# Fitting a helical minibinder to a DNA polymerase V subunit

An arginine projects from a loop of the target, the autoproteolytic subunit of translesion error-prone DNA polymerase V from Chitinophaga, placing a positive charge near strands that carry aromatic and small hydrophobic side chains. A 64-residue minibinder lays two helices across this surface. Every complex described here is modeled, and every binding outcome is a prediction drawn from those models rather than a measurement.

Target sequence: MRIVARQDGLQFYAIEETENLPLPYISTPVKAGFPSPAQDFMEEDIDLVAFLGMNKPSVYVVRVDGNSMQDEHVPDNSYLVVDRSLKPQPHDIVVAVLNGEFTVKTLVKSTAGWMLYPANAMYNPIIIREGDDFQVWGVVAQVIIDRKEMRKRH

Starting binder: SIEEVRERIRQTLREDGRANQRYLDQADAFEAAGDREGLRRAQREQARMYRIYDDELADLFARL

Modelled complex:
Amino acid sequence: MRIVARQDGLQFYAIEETENLPLPYISTPVKAGFPSPAQDFMEEDIDLVAFLGMNKPSVYVVRVDGNSMQDEHVPDNSYLVVDRSLKPQPHDIVVAVLNGEFTVKTLVKSTAGWMLYPANAMYNPIIIREGDDFQVWGVVAQVIIDRKEMRKRH
Amino acid sequence: SIEEVRERIRQTLREDGRANQRYLDQADAFEAAGDREGLRRAQREQARMYRIYDDELADLFARL
């Protein structure tokens, strides 16, 4: 991954190479106290790059900058797999542009149009009004949280 | 200047988003019409445009 932009507390990473990352995966449930002979026959690889969708040209990784924006819906320093080929649906987490500024919010449909919801129920939703410059830039397909980075914050 | 490059990056990200929305809308129209060849053509153009914007962004960011 290579950083290609820093905008409005977000870091945009382009994926330069789409190499497979096969990892061993045990597809058979393991009962407590018993090794499963099926593990020898059922061991599979999972391609983590393909599973996360990171081998698609439509995908960016977007990180929330820990120094600027607190989006209560998405933890600080999360890595967001943002897929621009996905059509936005109600209840998607999206990277959006509202009046020239990038933000990460939950998309909600109302009778009045689109609304952007923060995760904290104590805050009011942002209603998208006629005349607003509003664009869904991409849909968040995966949220990746680095638990070690979160511990450094505490 | 560094500020000119940063503004160009912002504009390129927004242009990418607008172009992408147009391709999604176009793909929806082909899908609704059952035009599978049109859909495939739109998806190929979308993938090509992603590469163009990614390359431009990477070049601009390297100049910071």
């Amino acid at each position: 991954m290579r950083i290609v932009a820093r905008q409005d507390g977000l870091q945009f990473y382009a994926i330069e190479e789409t190499e497979n990352l096969p990892l061993p995966y045990i597809s058979t449930p393991v009962k407590a106290g018993f090794p499963s002979p099926a593990q020898d026959f059922m061991e599979e690889d999972i391609d983590l790059v393909a599973f996360l969708g990171m081998n698609k040209p439509s995908v960016y990784v977007v990180r929330v900058d820990g120094n600027s924006m607190q989006d209560e819906h998405v933890p600080d320093n999360s890595y967001l797999v943002v897929d621009r080929s996905l059509k936005p649906q109600p209840h998607d987490i999206v990277v959006a542009v509202l009046n020239g500024e990038f933000t990460v919010k939950t998309l909600v449909k109302s009778t009045a149009g689109w609304m952007l919801y923060p995760a904290n129920a104590m805050y009011n939703p942002i209603i998208i009004r006629e005349g607003d410059d509003f664009q869904v830039w991409g849909v968040v397909a995966q949220v990746i949280i680095d638990r070690k980075e979160m511990r450094k914050r505490h | 200047s560094i500020e000119e490059v940063r503004e160009r990056i912002r504009q390129t990200l927004r242009e990418d988003g607008r172009a992408n929305q147009r391709y999604l809308d176009q793909a929806d129209a082909f899908e609704a019409a059952g035009d599978r060849e049109g859909l495939r053509r739109a998806q190929r153009e979308q993938a090509r445009m992603y590469r163009i914007y990614d390359d431009e962004l990477a070049d601009l960011f390297a100049r910071l």

The arginine is target R84, and at the start it meets binder D16, N20, Y50 and D54. The binder's first helix runs from target Q7 past F102 and W137 to K87, while the second covers target P57, Y60 and the strand around V4. Each variant is made from the running best, initially the starting design, and compared with it.

## The early turns of helix 1

Changing R to N at binder position 10 is predicted to be neutral. The arginine packs against target Q7 and hydrogen bonds to it, whereas the shorter asparagine keeps only the packing. Nearby, binder R14 trades its salt bridge with target D133 for contact with target V97, and binder R18 gains a backbone hydrogen bond to target Q135. These changes may offset one another, and the edit is not kept.

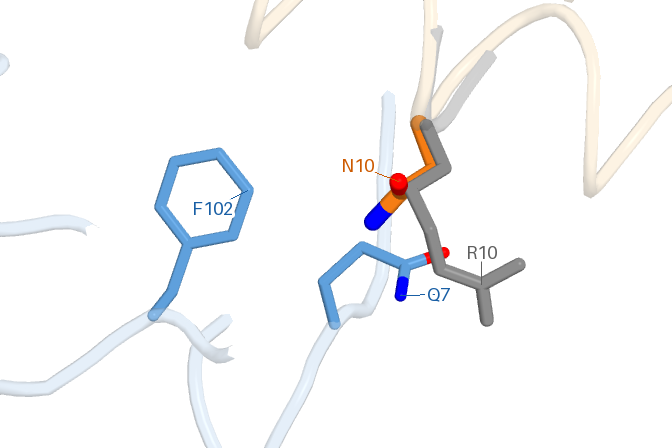
R to N at position 10, with the old side chain gray, the new one orange, and target Q7 and F102 blue. Throughout, dashed lines are the polar contacts of just the one model drawn; a bond that most other predictions lack is treated as absent in the text.

A variant with R to T at position 10 ranks lower. It cannot be placed on the target with confidence, so no new contacts can be read. Since asparagine gives up the hydrogen bond to target Q7 without penalty, a likelier cause is threonine's branched beta carbon, which suits helices poorly and may hinder the packing. Binder R10 stays.

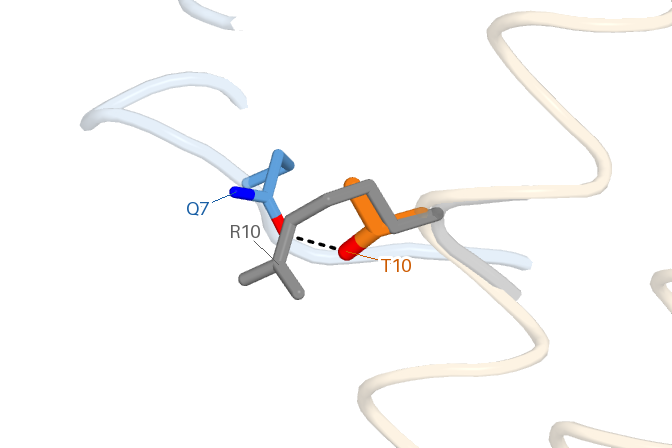
R to T at position 10, beside target Q7.

With L to M at position 13, the ranking is essentially unchanged. Leucine rests against target F12, F102 and W137 and makes a backbone hydrogen bond to W137. Methionine keeps F12 and F102 but exchanges W137 for target A5, while binder R18 gains a backbone hydrogen bond to target Q135. This aromatic patch seems to accept another hydrophobic side chain of similar size, but the running best retains leucine.

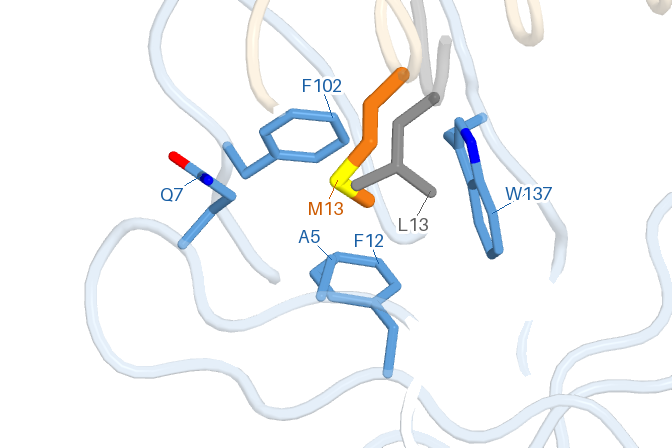
L to M at position 13, among target A5, Q7, F12, F102 and W137.

## The face of helix 2

The edit L to F at position 57 is predicted to diminish binding sharply. Leucine lies against target V4 and Y60, and the phenylalanine variant has no reliable bound arrangement. Both side chains are hydrophobic, which suggests a problem of shape, with too little room for a rigid ring. The edit is dropped.

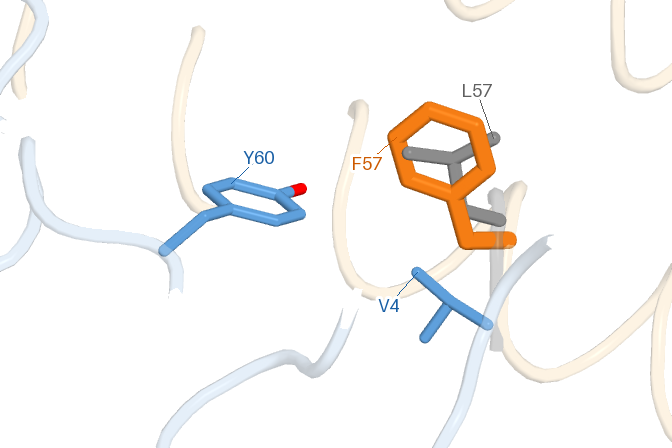
L to F at position 57, next to target V4 and Y60.

Changing Y to I at position 50 gives a variant that is far inferior by the score. The tyrosine ring spans target P57, S58 and R84, and with isoleucine the model finds no convincing complex. A compact, branched side chain probably cannot supply the flat surface that proline and arginine often favor.

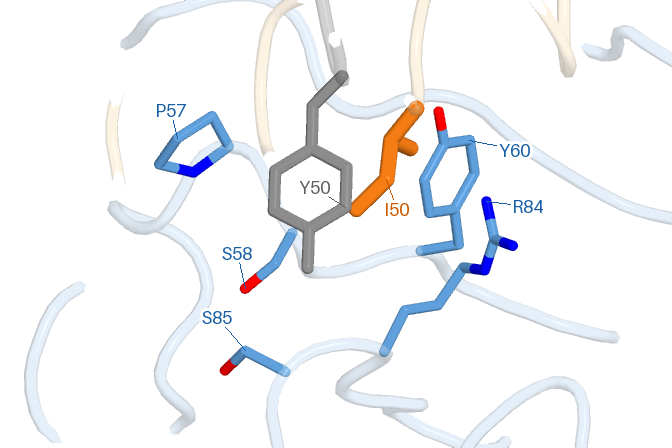
Y to I at position 50, with target P57, S58, Y60, R84 and S85.

Y to S at position 50 is predicted to be strongly deleterious. Serine offers a hydroxyl without the ring, and the binder's placement is again uncertain. Together with isoleucine, it suggests that neither hydrophobicity nor a hydroxyl alone can replace an aromatic group bridging the two target loops. The starting design remains the running best.

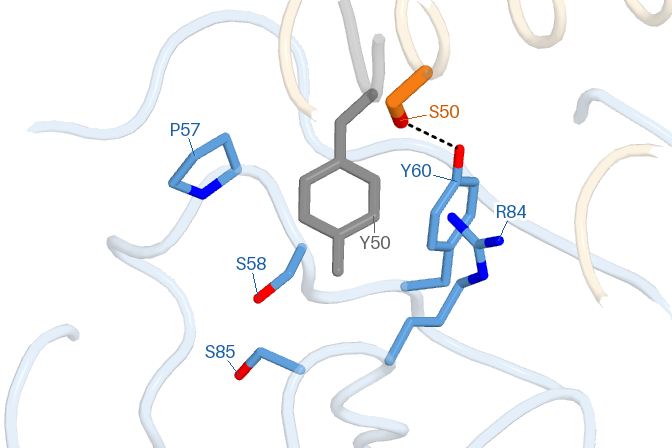
Y to S at position 50, with target P57, S58, Y60, R84 and S85.

## Across both helices

A variant combining R to H at position 14, R to T at position 18 and D to I at position 54 ranks higher and becomes the running best. Both arginines previously form salt bridges with target D133. Now binder H14 only grazes target Q135, and binder T18 has no consistent partner. At position 54, isoleucine gives up the aspartate's hydrogen bond to target Y60 and salt bridge to target R84, and packs against target V4 and Y60.

The binder also shifts on the target. Its L13 leaves target F12 for V97 and gains a backbone hydrogen bond to target Q135, and its L24 reaches target K87. Binder I9 loses target A5, and binder R10 loses its hydrogen bond to target Q7. The new seating may explain the gain, but this variant cannot assign credit to any one edit.

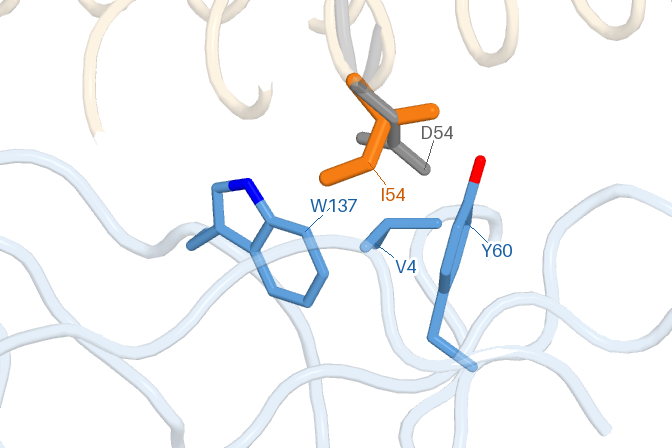
D to I at position 54 near target V4, Y60 and W137, with the old binder laid onto the new pose.

Together, D to E at position 16, N to D at position 20 and F to H at position 61 are predicted to impair binding severely. In the running best, binder D16 pairs with target R84, binder N20 hydrogen bonds to that arginine's backbone, and binder F61 touches target A5 and Q7. The variant yields no trustworthy placement. Glutamate may misposition the charge, aspartate lacks asparagine's hydrogen bond donor, and histidine is more polar than phenylalanine. Any of these could contribute, and none is carried forward.

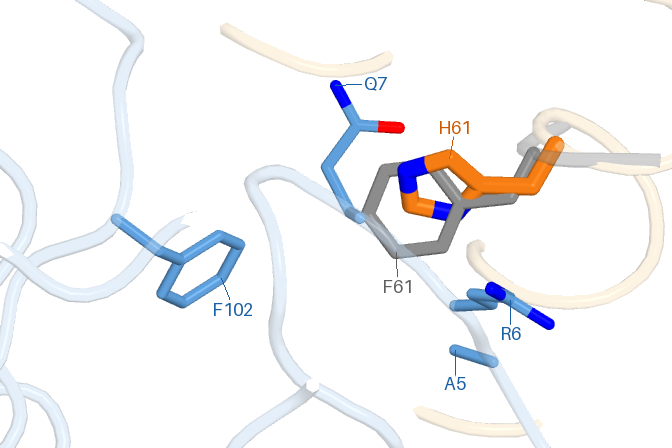
F to H at position 61 near target A5, R6, Q7 and F102, with the variant laid onto the earlier design's pose.

## The central loops and aromatic strands

Y to W at position 50 is predicted to boost binding. In the running best, tyrosine contacts target S58 and R84 and hydrogen bonds to the R84 backbone. Tryptophan loses that bond but covers target P57, S58, R84 and S85 and makes a backbone hydrogen bond to target Y60. Elsewhere, binder D55 gains a salt bridge with target R2, and binder F61 reaches target F102. The broader ring probably spans the loops more fully, consistent with the isoleucine and serine results. W50 joins the running best.

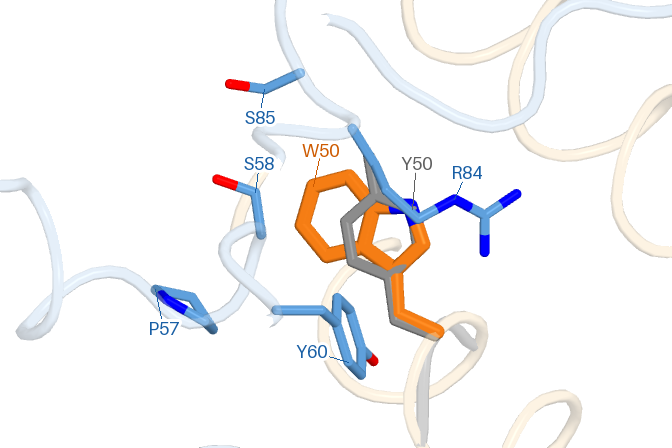
Y to W at position 50, with target P57, S58, Y60, R84 and S85.

The variant with L to T at position 13 ranks far lower. Threonine still touches target V97 and F102, but the backbone hydrogen bond to target Q135 disappears, and binder F61 moves from target F102 to R6. Binder H14 gains a hydrogen bond to target D133 and binder L57 meets target A5, so the contacts alone hardly explain so large a drop. Given the earlier tolerance of methionine, threonine is probably too short and polar for this patch. Leucine is retained.

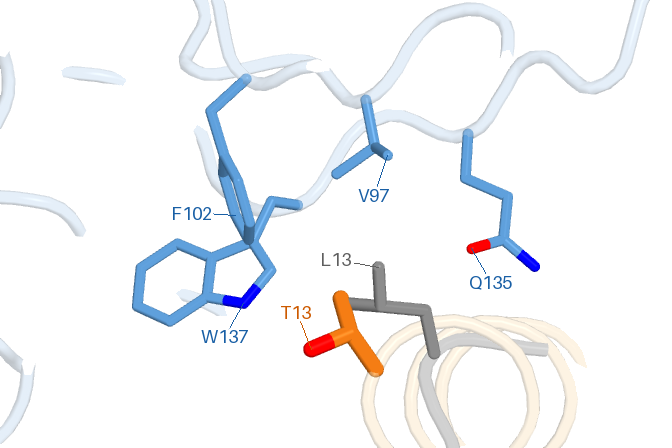
L to T at position 13, among target V97, F102, Q135 and W137.

Changing I back to D at position 54 is predicted to be beneficial, and this variant becomes the running best. Aspartate keeps the packing against target V4 and Y60 and restores the hydrogen bond to Y60, which isoleucine's side chain cannot make. Binder H14 gains a hydrogen bond to target D133 and a backbone one to target Q135, and binder R51 bonds to the backbone of target P57. Meanwhile, binder A58 leaves target V4, and binder F61 leaves target Q7 and F102.

Isoleucine may therefore have been a passenger in the earlier combination, although the arrival of binder W50 has changed its surroundings. An edit inherited as part of a group is worth testing alone.

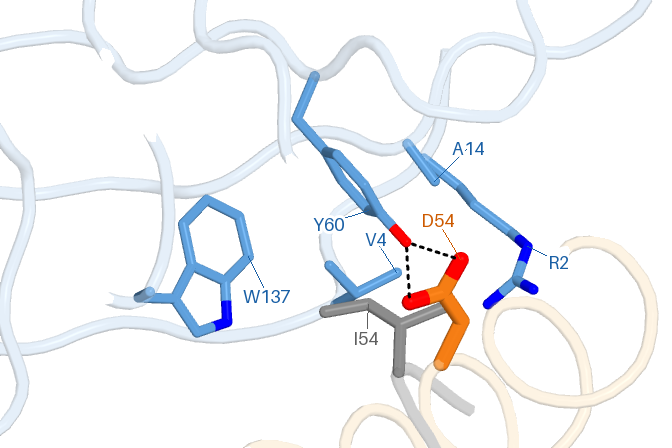
I to D at position 54, with target R2, V4, A14, Y60 and W137.

## Around the target's N-terminal strand

Combining Y to S at position 23, L to P at position 57 and F to L at position 61 is predicted to diminish binding greatly. Beforehand, binder Y23 rests on target S85, binder L57 just brushes target V4, and binder F61 lies against target A5 and R6. Afterward, no dependable complex emerges. Proline is a natural suspect because it interrupts a helix's backbone hydrogen bonding, but two aromatic rings are removed as well, and the effects cannot be separated. All three edits are discarded.

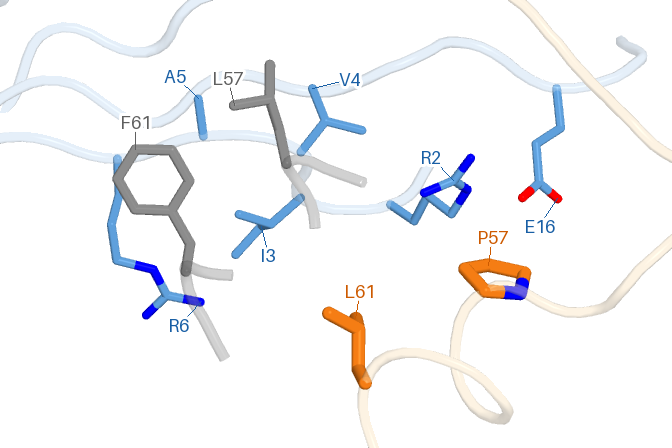
F to L at position 61 and L to P at position 57 near target R2 through R6, with the variant laid onto the earlier design's pose.

F to Y at position 61 is much inferior by the score. The ring leaves target A5 and R6, and the tyrosine instead hydrogen bonds to the backbone of target G100. Farther along the helix, binder R51 loses its hydrogen bonds to target Y60 and the P57 backbone. Satisfying the added hydroxyl may draw the helix away from more useful contacts, and the running best keeps phenylalanine.

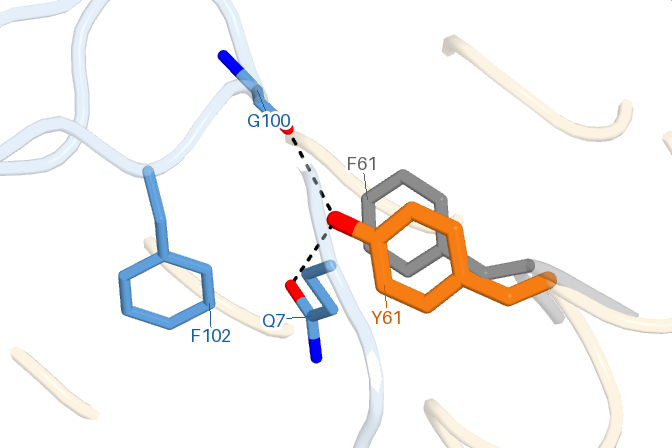
F to Y at position 61 near target Q7, G100 and F102, with the old binder laid onto the new pose.

## The polar contacts of helix 1

Returning H to R at position 14 leaves the ranking about level. Histidine's hydrogen bond to target D133 and backbone bond to target Q135 give way to packing and a salt bridge with D133, while binder R10 picks up target G100. Either residue appears to be an adequate partner for the aspartate, and histidine stays.

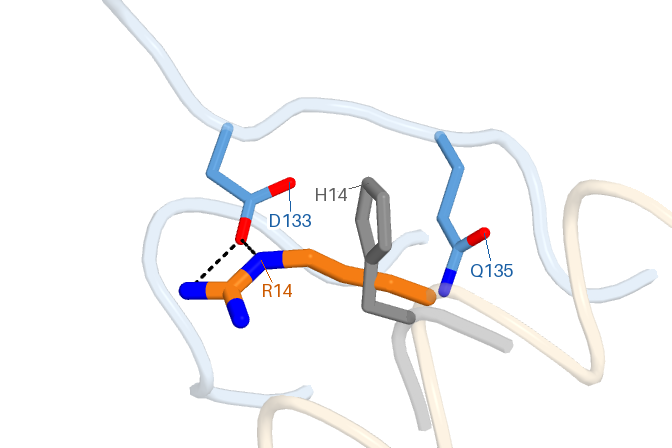
H to R at position 14, beside target D133 and Q135.

The edit D to G at position 16 is predicted to impair binding drastically. It removes the carboxylate that pairs with target R84, and the model no longer settles on a clear placement. Losing that salt bridge is a plausible cause, although glycine's flexibility may also destabilize the helix. Aspartate is kept.

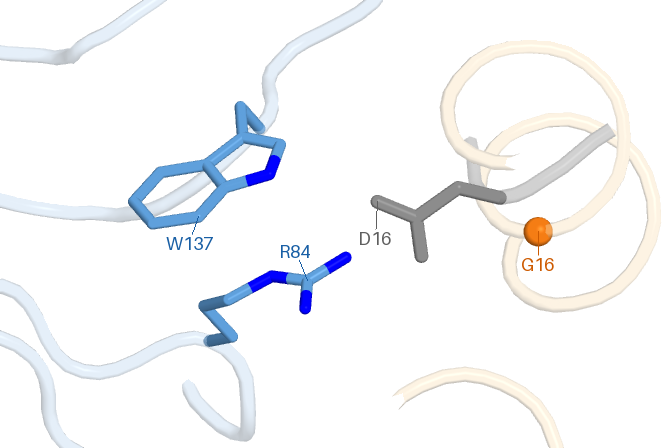
D to G at position 16, with target R84 and W137.

Changing D to A at position 28 is predicted to be neutral, and the running best stands. The salt bridge with target K87 vanishes, and alanine makes no lasting contact in its place. This pair may be worth little because it lies toward the edge of the interface, where water competes for both charges, and alanine's preference for helices may offset a small loss.

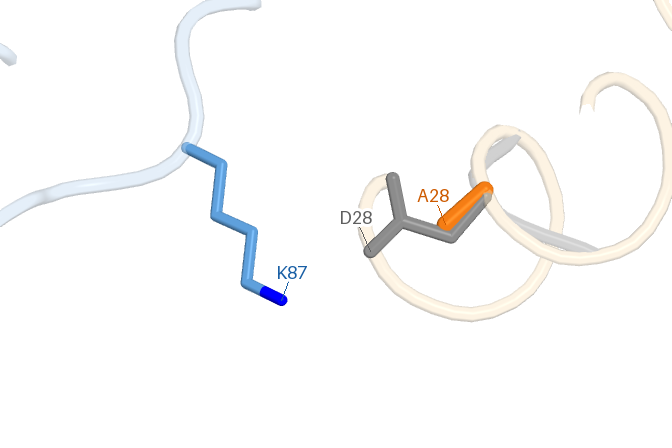
D to A at position 28, beside target K87.

## The whole interface

The overall best design is: SIEEVRERIRQTLHEDGTANQRYLDQADAFEAAGDREGLRRAQREQARMWRIYDDELADLFARL

It ranks far higher than the start, and its predicted interface is confident. It carries R to H at position 14, R to T at position 18 and Y to W at position 50. Of these, only tryptophan shows a predicted benefit as a single edit. Histidine is about interchangeable with arginine, and threonine at position 18 is never tested alone.

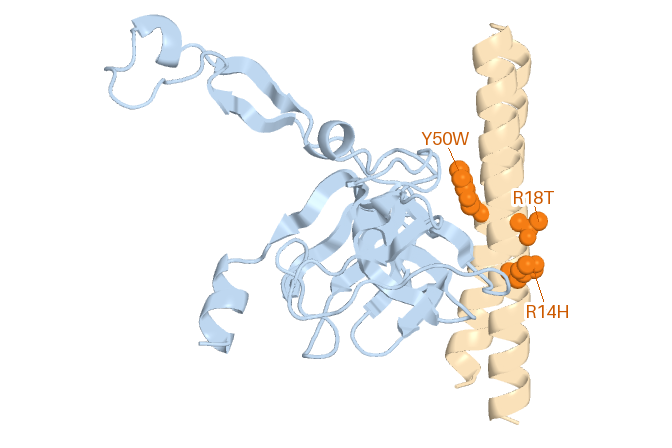
The final complex, with the target pale blue, the binder pale orange and the side chains that differ from the start as orange spheres.

The predictions favor a broad aromatic ring at binder position 50, preferably tryptophan, spanning target P57, S58, R84 and S85. They favor aspartate at position 16 to pair with target R84, leucine or a similar hydrophobic residue such as methionine at position 13 against target F102, and aspartate at position 54 to hydrogen bond with target Y60. Along the target's N-terminal strand, they favor keeping binder L57 and F61. Binder N20 and R51 add hydrogen bonds to the target backbone, though their individual worth is untested.

There is more latitude at the margins, where binder position 10 tolerates asparagine, position 14 arginine and position 28 alanine. The choices to avoid, by these predictions, are threonine at position 10 or 13, glycine at 16, smaller nonaromatic residues at 50, phenylalanine and probably proline at 57, and a hydroxyl on the ring at 61.